Mutating a nanobody against a DUF4878 protein

The target is a DUF4878 domain-containing protein from Gammaproteobacteria: MKKIGFILLCVILTACSGKPSERLIKQLVSDAILSDGGAETYRITAFEKTNGLAKNEQTYIADVRYELTFKQSFEALSEQMIDTPSDSPFETIGSGFKLMTMRMQYGDFKAGDSITKEDRVQLIKTEQGWRLDDYQ

The starting binder is a nanobody: EVQLVESGGGLVQPGGSLRLSCAASGRTRSIGHMGWFRQAPGQEREFVALIKWGEGKTDYSDSAKGRFTISRDNAKNTVYLQMNSLKPEDTGVYFCAANIRYGPLNPYWGQGTQVTVSS

Predicted structure:
């Protein structure tokens, strides 16, 4: 009988009592960064957890560092978002908000540019597993 | 989710000043950015000012630069828009907007507060 099933049981036990793995932190942070049009704008070219702190059984704080490499310029993205038809006035207004937040965070980027970001993230343990929370 | 309540609108003469407030409640530890947009009758809603919550970095539309100042009070989860040298063109409903960090970039919106600049 192969020992792989026993390894899976150990993973289950870790999820019940452990801290979030670096792999899970990378997955959660990457999914959030790439969501809502992020993956069309950039890719993550490096990711590292640089520090961590378990505040308690349900709360974990991680310092992360990652690189974003832009697939297109801010100007091109702006034209694409503005030119896309929308059935909702809130979606059109939301595009302006998104563009302004991207410009504030990343500047007037060009395709092929890379930037390094350092963030502190908080994770909370829920009935559905670890999830990102916010930080101040 | 985040709830936003604007206040401070009113009637003012050209050249006057108003201070708008937007109080955030709910999942306020999650706020990434807050900002102000405005809508005049028959016009599209337009950007006025934006602030990144944690760092306090600001940005302004061309029409707002030099006249308007966005600021925040982290303890009260409140953003302000100080509007000076008001012009009739500034008339409209002012909406507060916020997004959450590491989530959908689509903003939450307040109900708006009316600003009327009448000569």
């Amino acid at each position: 009988m192969k020992k792989i099933g026993f390894i899976l049981l150990c993973v289950i036990l870790t999820a019940c009592s452990g801290k979030p793995s670096e792999r899970l932190i990378k997955q959660l942070v990457s999914d959030a960064i790439l969501s809502d049009g992020g993956a069309e704008t950039y890719r993550i070219t490096a990711f590292e957890k640089t520090n961590g702190l378990a505040k308690n059984e349900q709360t974990y704080i991680a310092d992360v560092r990652y690189e974003l490499t832009f697939k297109q310029s801010f100007e091109a993205l702006s034209e694409q978002m503005i030119d896309t038809p929308s059935d909702s006035p809130f979606e059109t207004i939301g595009s302006g908000f998104k563009l302004m937040t991207m410009r504030m965070q990343y500047g007037d980027f060009k395709a092929g540019d890379s930037i390094t970001k350092e963030d502190r993230v908080q994770l909370i343990k829920t009935e559905q597993g670890w999830r990102l929370d916010d930080y101040q | 989710e985040v709830q936003l309540v604007e206040s401070g609108g009113g009637l003012v003469q050209p050249g006057g000043s108003l201070r708008l407030s937007c109080a955030a409640s709910g999942r306020t530890r999650s706020i990434g950015h807050m900002g102000w947009f405005r809508q005049a009758p028959g016009q599209e809603r337009e950007f006025v000012a934006l602030i990144k919550w944690g760092e306090g970095k600001t940005d302004y539309s061309d029409s707002a630069k030099g006249r308007f100042t966005i600021s925040r009070d982290n303890a009260k989860n409140t953003v302000y828009l100080q509007m000076n040298s008001l012009k009739p063109e500034d008339t409209g409903v002012y909406f507060c907007a916020a997004n959450i960090r590491y989530g959908p970039l689509n903003p939450y919106w307040g109900q708006g507060t009316q600003v009327t600049v009448s000569s």

The site includes a helical stretch with target Ile93, Phe97, Met100 and Met104, a patch around target Ala32 and Val121, and loops bearing target Asp36 and Asp134. Numbering runs sequentially along each chain, without an antibody scheme, and residues not marked as the target's belong to the nanobody. All structures and binding changes come from computer modelling, and none is measured.

1. What does Leu105Glu in CDR3 do? Predicted binding is essentially unchanged, so the starting design stays. Like leucine, glutamate rests against target Lys98 and keeps a backbone hydrogen bond to target Asp36. The new charge forms no salt bridge, and neighbouring Asn106 loses its hydrogen bond to that lysine.

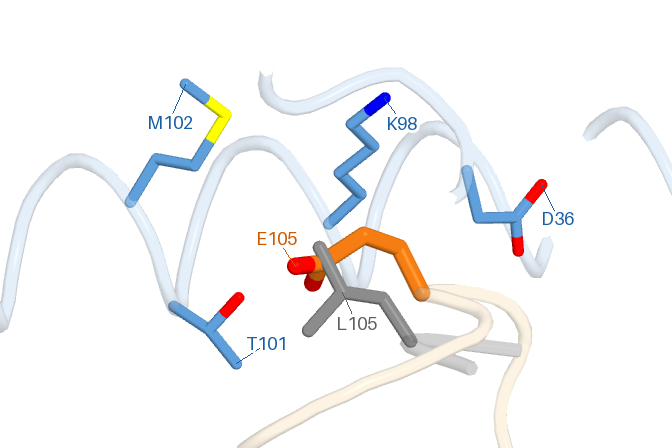
Leu105Glu, with the old side chain in gray, the new in orange, and target residues including Asp36 and Lys98 in blue. Dashes in these pictures mark polar contacts in a single prediction; only those that persist from model to model count as bonds in the text.

2. How do Arg29Gln, Leu50Lys and Tyr102His, one in each CDR, fare together? The variant underperforms badly in silico, and the model cannot place it reliably. Leu50 lay against target Phe97, Met100 and Met104, where a charge is probably costly, while Tyr102 hydrogen-bonded to target Asp119. No single mutation can be blamed.

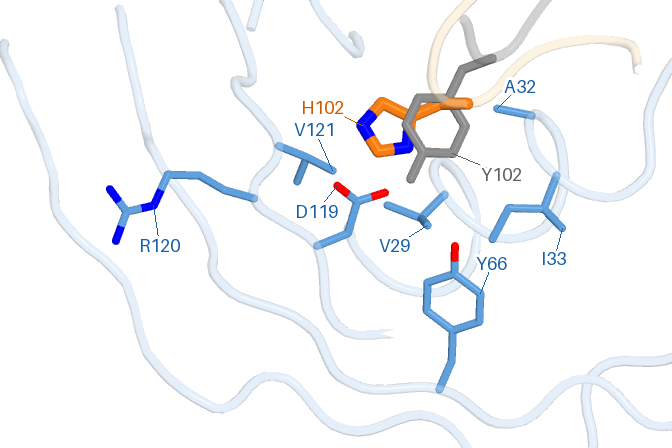
Tyr102His near target Ala32, Asp119 and Val121.

3. What about Gly35Arg in CDR1? By the model, this variant is far less likely to bind, and its position is uncertain. Glycine only grazes target Phe97, so there is probably no room for a long, charged side chain beside that ring.

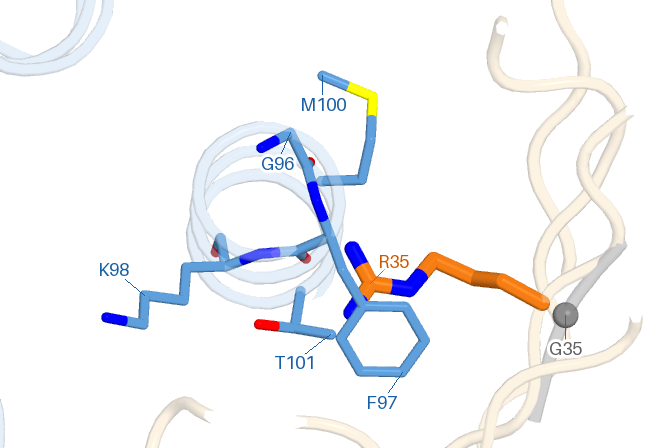
Gly35Arg laid onto the earlier pose, near target Phe97, Met100 and Thr101.

4. Does Asn106Asp in CDR3 make a difference? The score is about level, and the mutation is not kept. A hydrogen bond to target Lys98 becomes a salt bridge, whose benefit may be offset by the cost of stripping water from the charges.

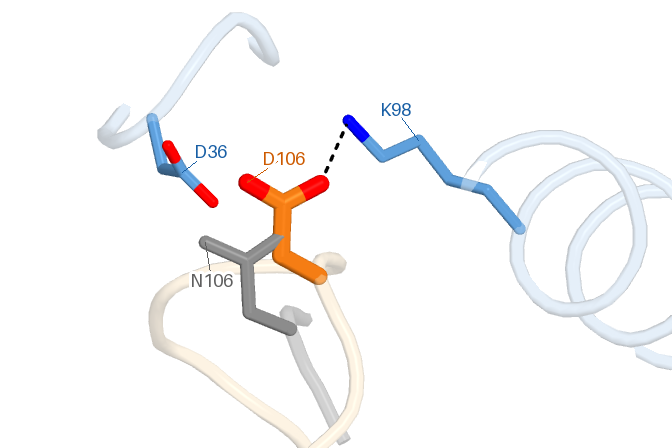
Asn106Asp with target Asp36 and Lys98.

5. What follows from Arg27Lys in CDR1 with Asn99Gly and Tyr102Arg in CDR3? Predicted binding is sharply reduced, with no dependable docking. Arg27 had no steady contact, but Asn99 lay against target Phe97 and Tyr102 against target Ala32 and Val121. Disturbing that CDR3 packing is a plausible cause.

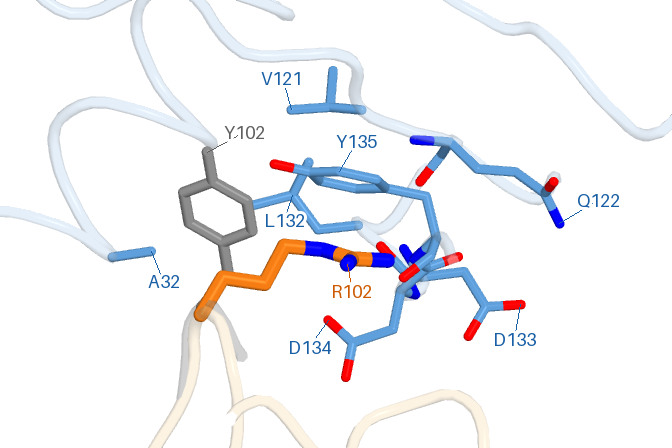
Tyr102Arg laid onto the earlier pose, near target Ala32, Val121 and Asp134.

6. How do Thr28Arg, Lys52Arg and Arg101Gly, spread over the three CDRs, perform? They roughly match the starting design in silico and are set aside. Arg52 reaches target Gln105 but still holds a positive charge near target Lys117. The other two positions make little contact before or after.

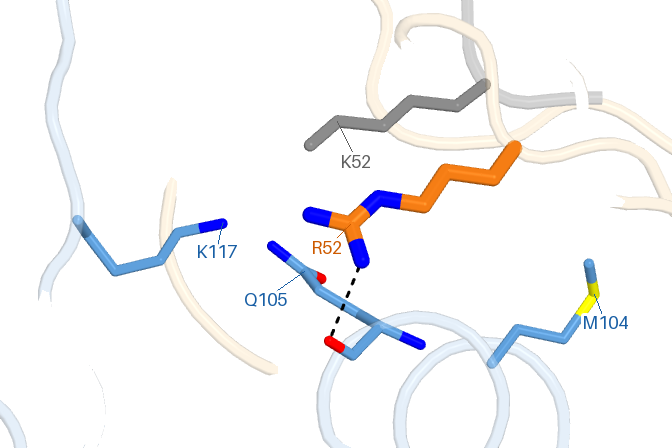
Lys52Arg with target Met104, Gln105 and Lys117.

7. What happens with Lys52Leu in CDR2? This is expected to be a much stronger binder and becomes the best design so far. Leucine removes the charge near target Lys117 and settles against target Thr101, Met104 and Gln105. Since arginine kept the charge in a variant that gained nothing, relieved repulsion and better packing are likely reasons. Thr28 and Arg29 also gain backbone hydrogen bonds with target Asp134.

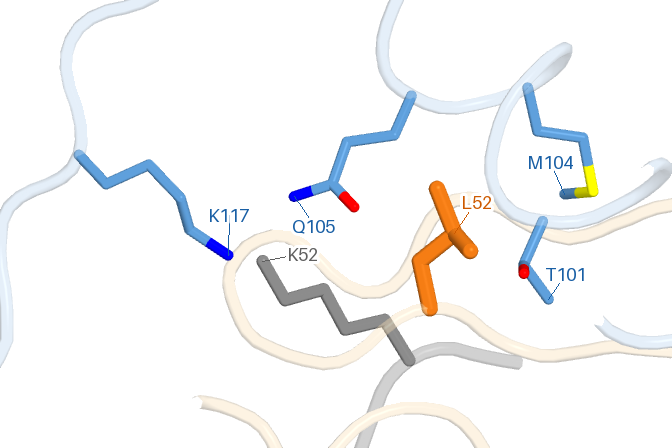
Lys52Leu with target Thr101, Met104, Gln105 and Lys117.

8. With Leu52 in place, what does Pro107Asn in CDR3 do? The variant is far inferior by the score. Proline fitted against target Gly94 and Phe97, whereas asparagine only brushes the latter. A compact nonpolar ring seems to suit this surface better than an amide.

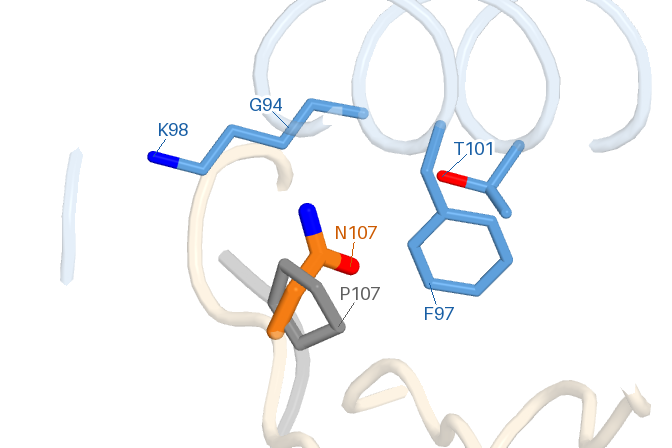
Pro107Asn near target Gly94 and Phe97.

9. And Asn106Thr, next door? Predicted binding is reduced. Threonine hydrogen-bonds to target Lys98 as asparagine did, while Tyr102 trades packing against target Ile33 for a backbone hydrogen bond. These contacts do not clearly explain the decline.

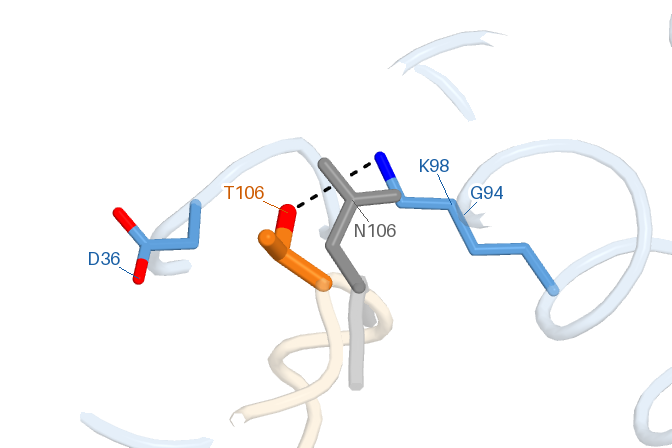
Asn106Thr with target Asp36, Gly94 and Lys98.

10. What comes of Gly26Leu and Arg27Pro in CDR1 with Pro104Arg in CDR3? The combination underperforms in silico. Leu26 meets target Tyr135 and Arg104 makes a backbone hydrogen bond to target Asp36, but the nanobody shifts. Target Asp134 loses its salt bridge with binder Arg27 and its backbone bonds with binder Thr28 and Arg29, which may outweigh the gains.

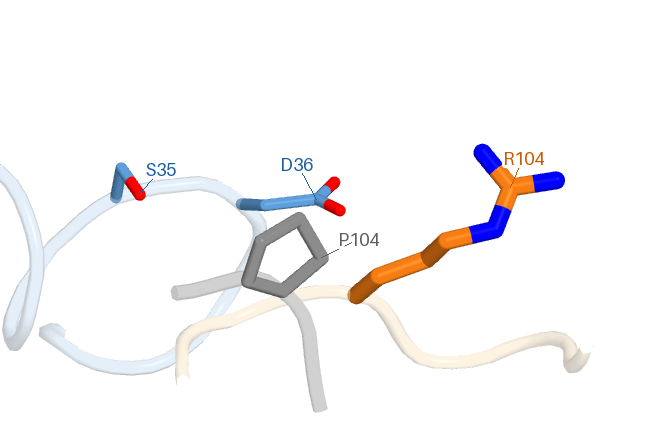
Pro104Arg with target Ser35 and Asp36.

11. How does Lys57Ser in CDR2 fare? A much weaker binder is expected. Lysine hydrogen-bonded to the backbone of target Met104, which the shorter serine scarcely reaches. Bonds from Thr28 to target Asp134 and from Asn77 to target Gln136 also disappear, so the cause may not be local.

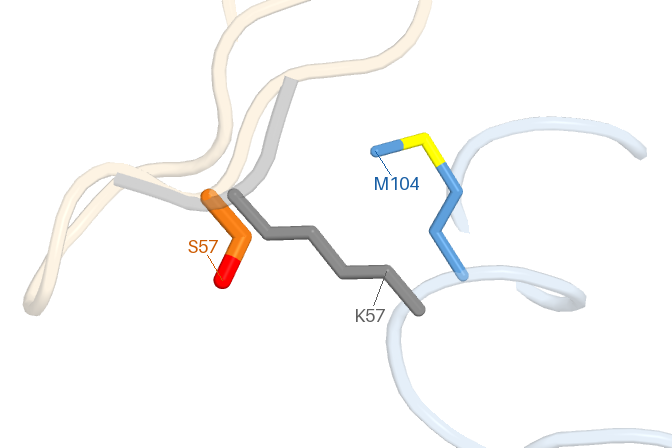
Lys57Ser beside target Met104.

12. What about Leu52Met in CDR2 with Asn99Asp and Gly103Glu in CDR3? Predicted binding is greatly reduced. Methionine loses leucine's contact with target Thr101, Asp99 puts a charge against target Phe97, and Glu103 sits near the target's acidic Asp36. Any of these could contribute.

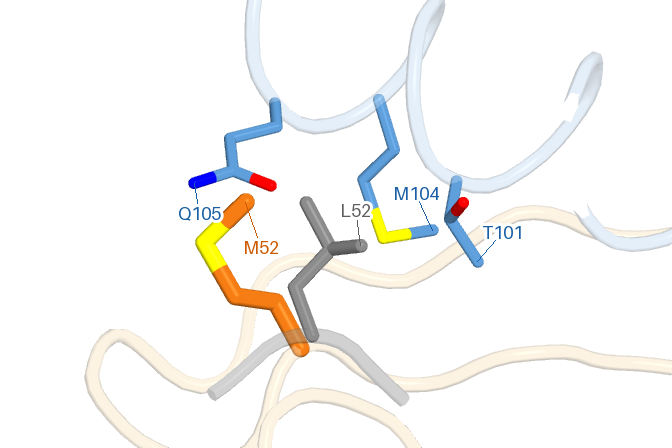
Leu52Met with target Thr101, Met104 and Gln105.

13. What do Met34Val in CDR1 and Pro104Leu and Leu105Gly in CDR3 do together? The variant outperforms the best design so far in silico, and all three are kept. Pro104 touched target Asp36; Leu104 forms a backbone hydrogen bond with it and nestles against target Gly37, Gly38, Thr41 and Met102. Gly105 largely gives up contact with target Lys98, and position 34 remains marginal. The loop probably seats better, though the credit cannot be divided.

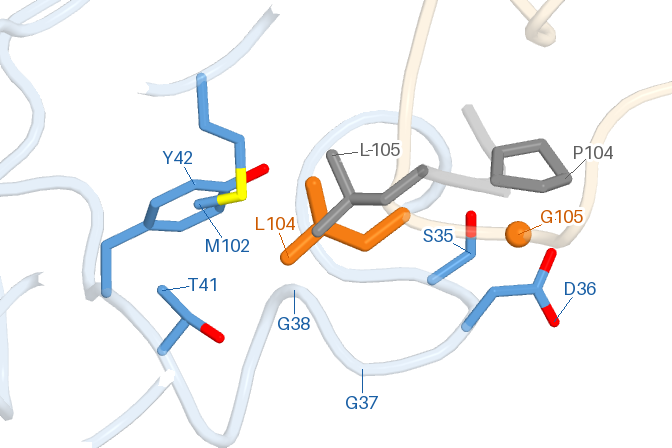
Pro104Leu and Leu105Gly near target Asp36, Gly37, Gly38, Thr41 and Met102.

14. Does Lys57Leu change anything on this background? Predicted binding holds about steady, and lysine stays. Leucine loses the hydrogen bond to target Met104 and hardly touches that residue, suggesting the bond is dispensable here.

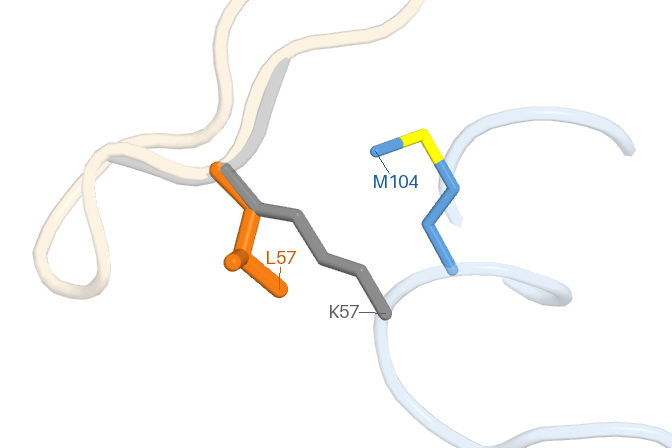
Lys57Leu beside target Met104.

15. What is the effect of His33Ser in CDR1? The variant is superior by the score and becomes the best design so far. Histidine touched target Thr101 and hydrogen-bonded to target Gln105; serine bonds to the threonine instead. Asn99 gains a hydrogen bond to target Thr101 too, and Ile100 a backbone bond to target Lys98, although Lys57 loses its bond. The smaller side chain may let CDR3 approach the helix more closely.

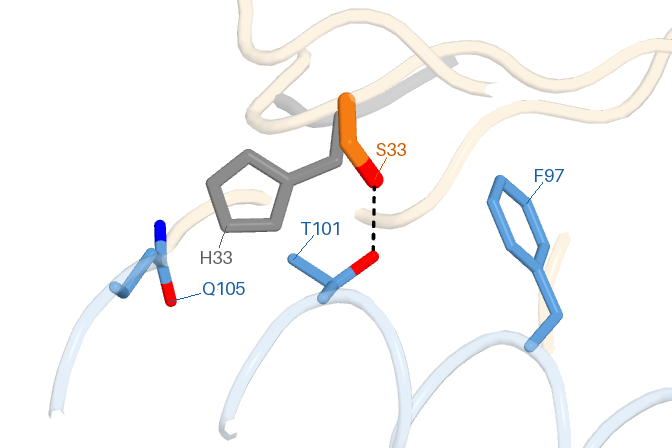
His33Ser with target Phe97, Thr101 and Gln105.

16. How does Arg29Ser in CDR1 combine with Asn99Gly and Gly103Lys in CDR3? The model finds this variant far less likely to bind. Serine loses arginine's hydrogen bonds along target Asp133 to Tyr135, and glycine loses asparagine's bonds to target Phe97 and Thr101. Lys103 adds a hydrogen bond to target Ser35, apparently too little to compensate.

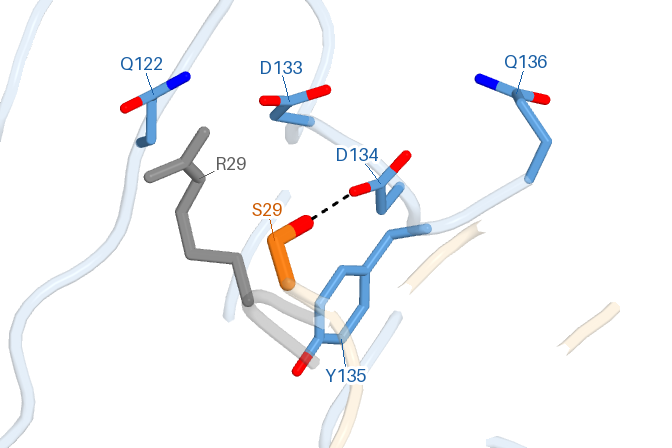
Arg29Ser near target Gln122 and Asp133 through Gln136.

17. What does Lys57Ser do in the design carrying Ser33? Predicted binding is about the same, and the mutation is not adopted. Lysine now merely leans on target Met104, and serine loses most of that contact. The same mutation was very costly in variant 11, so its effect seems to depend on the surrounding interface.

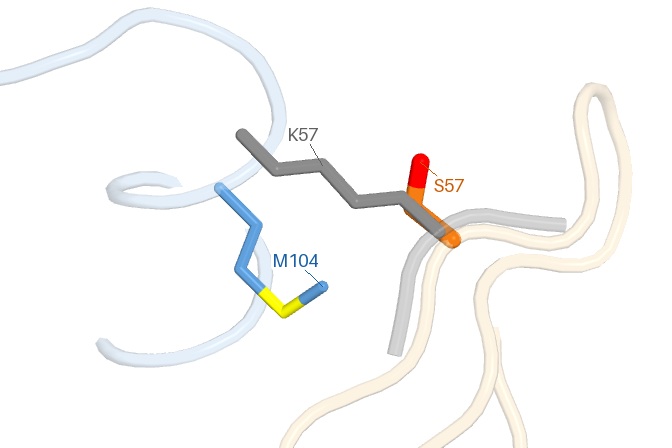
Lys57Ser next to target Met104.

The best design overall is variant 15, carrying His33Ser, Met34Val, Lys52Leu, Pro104Leu and Leu105Gly. Its interface is confidently modelled, and its predicted binding is far better than at the start.

Its sequence is: EVQLVESGGGLVQPGGSLRLSCAASGRTRSIGSVGWFRQAPGQEREFVALILWGEGKTDYSDSAKGRFTISRDNAKNTVYLQMNSLKPEDTGVYFCAANIRYGLGNPYWGQGTQVTVSS

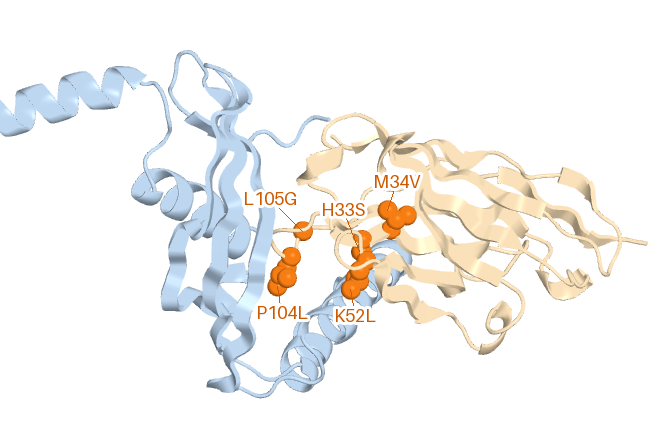
The final complex, with the target pale blue, the binder pale orange, and side chains that differ from the start as orange spheres.

Against this target, the predictions favor a nonpolar cover for the helical stretch from target Phe90 to Met104, supplied by the nanobody's Phe37, Phe47, Leu50, Pro107 and Trp109. Two choices have support from single-mutation gains: leucine at binder position 52, near target Lys117, and a small hydrogen-bonding serine at position 33, facing target Thr101.

Around that core, the favored design uses Asn99 to hydrogen-bond to the helix, aromatic Tyr102 to reach target Ala32 and Asp119, and Leu104, followed by glycine, to pack beside target Thr41 and Met102. Arg27, Thr28 and Arg29 hold the loop around target Asp134 through a salt bridge and backbone bonds. These positions were mutated only in combinations, so their individual value is less certain.

The predictions argue against a positive charge at binder position 52, arginine at 35, threonine at 106 and asparagine at 107, and more tentatively against charge at 50 or 99. Acids placed near target Lys98 bring no predicted gain, and any replacement of Lys57 is best judged in the design that will carry it.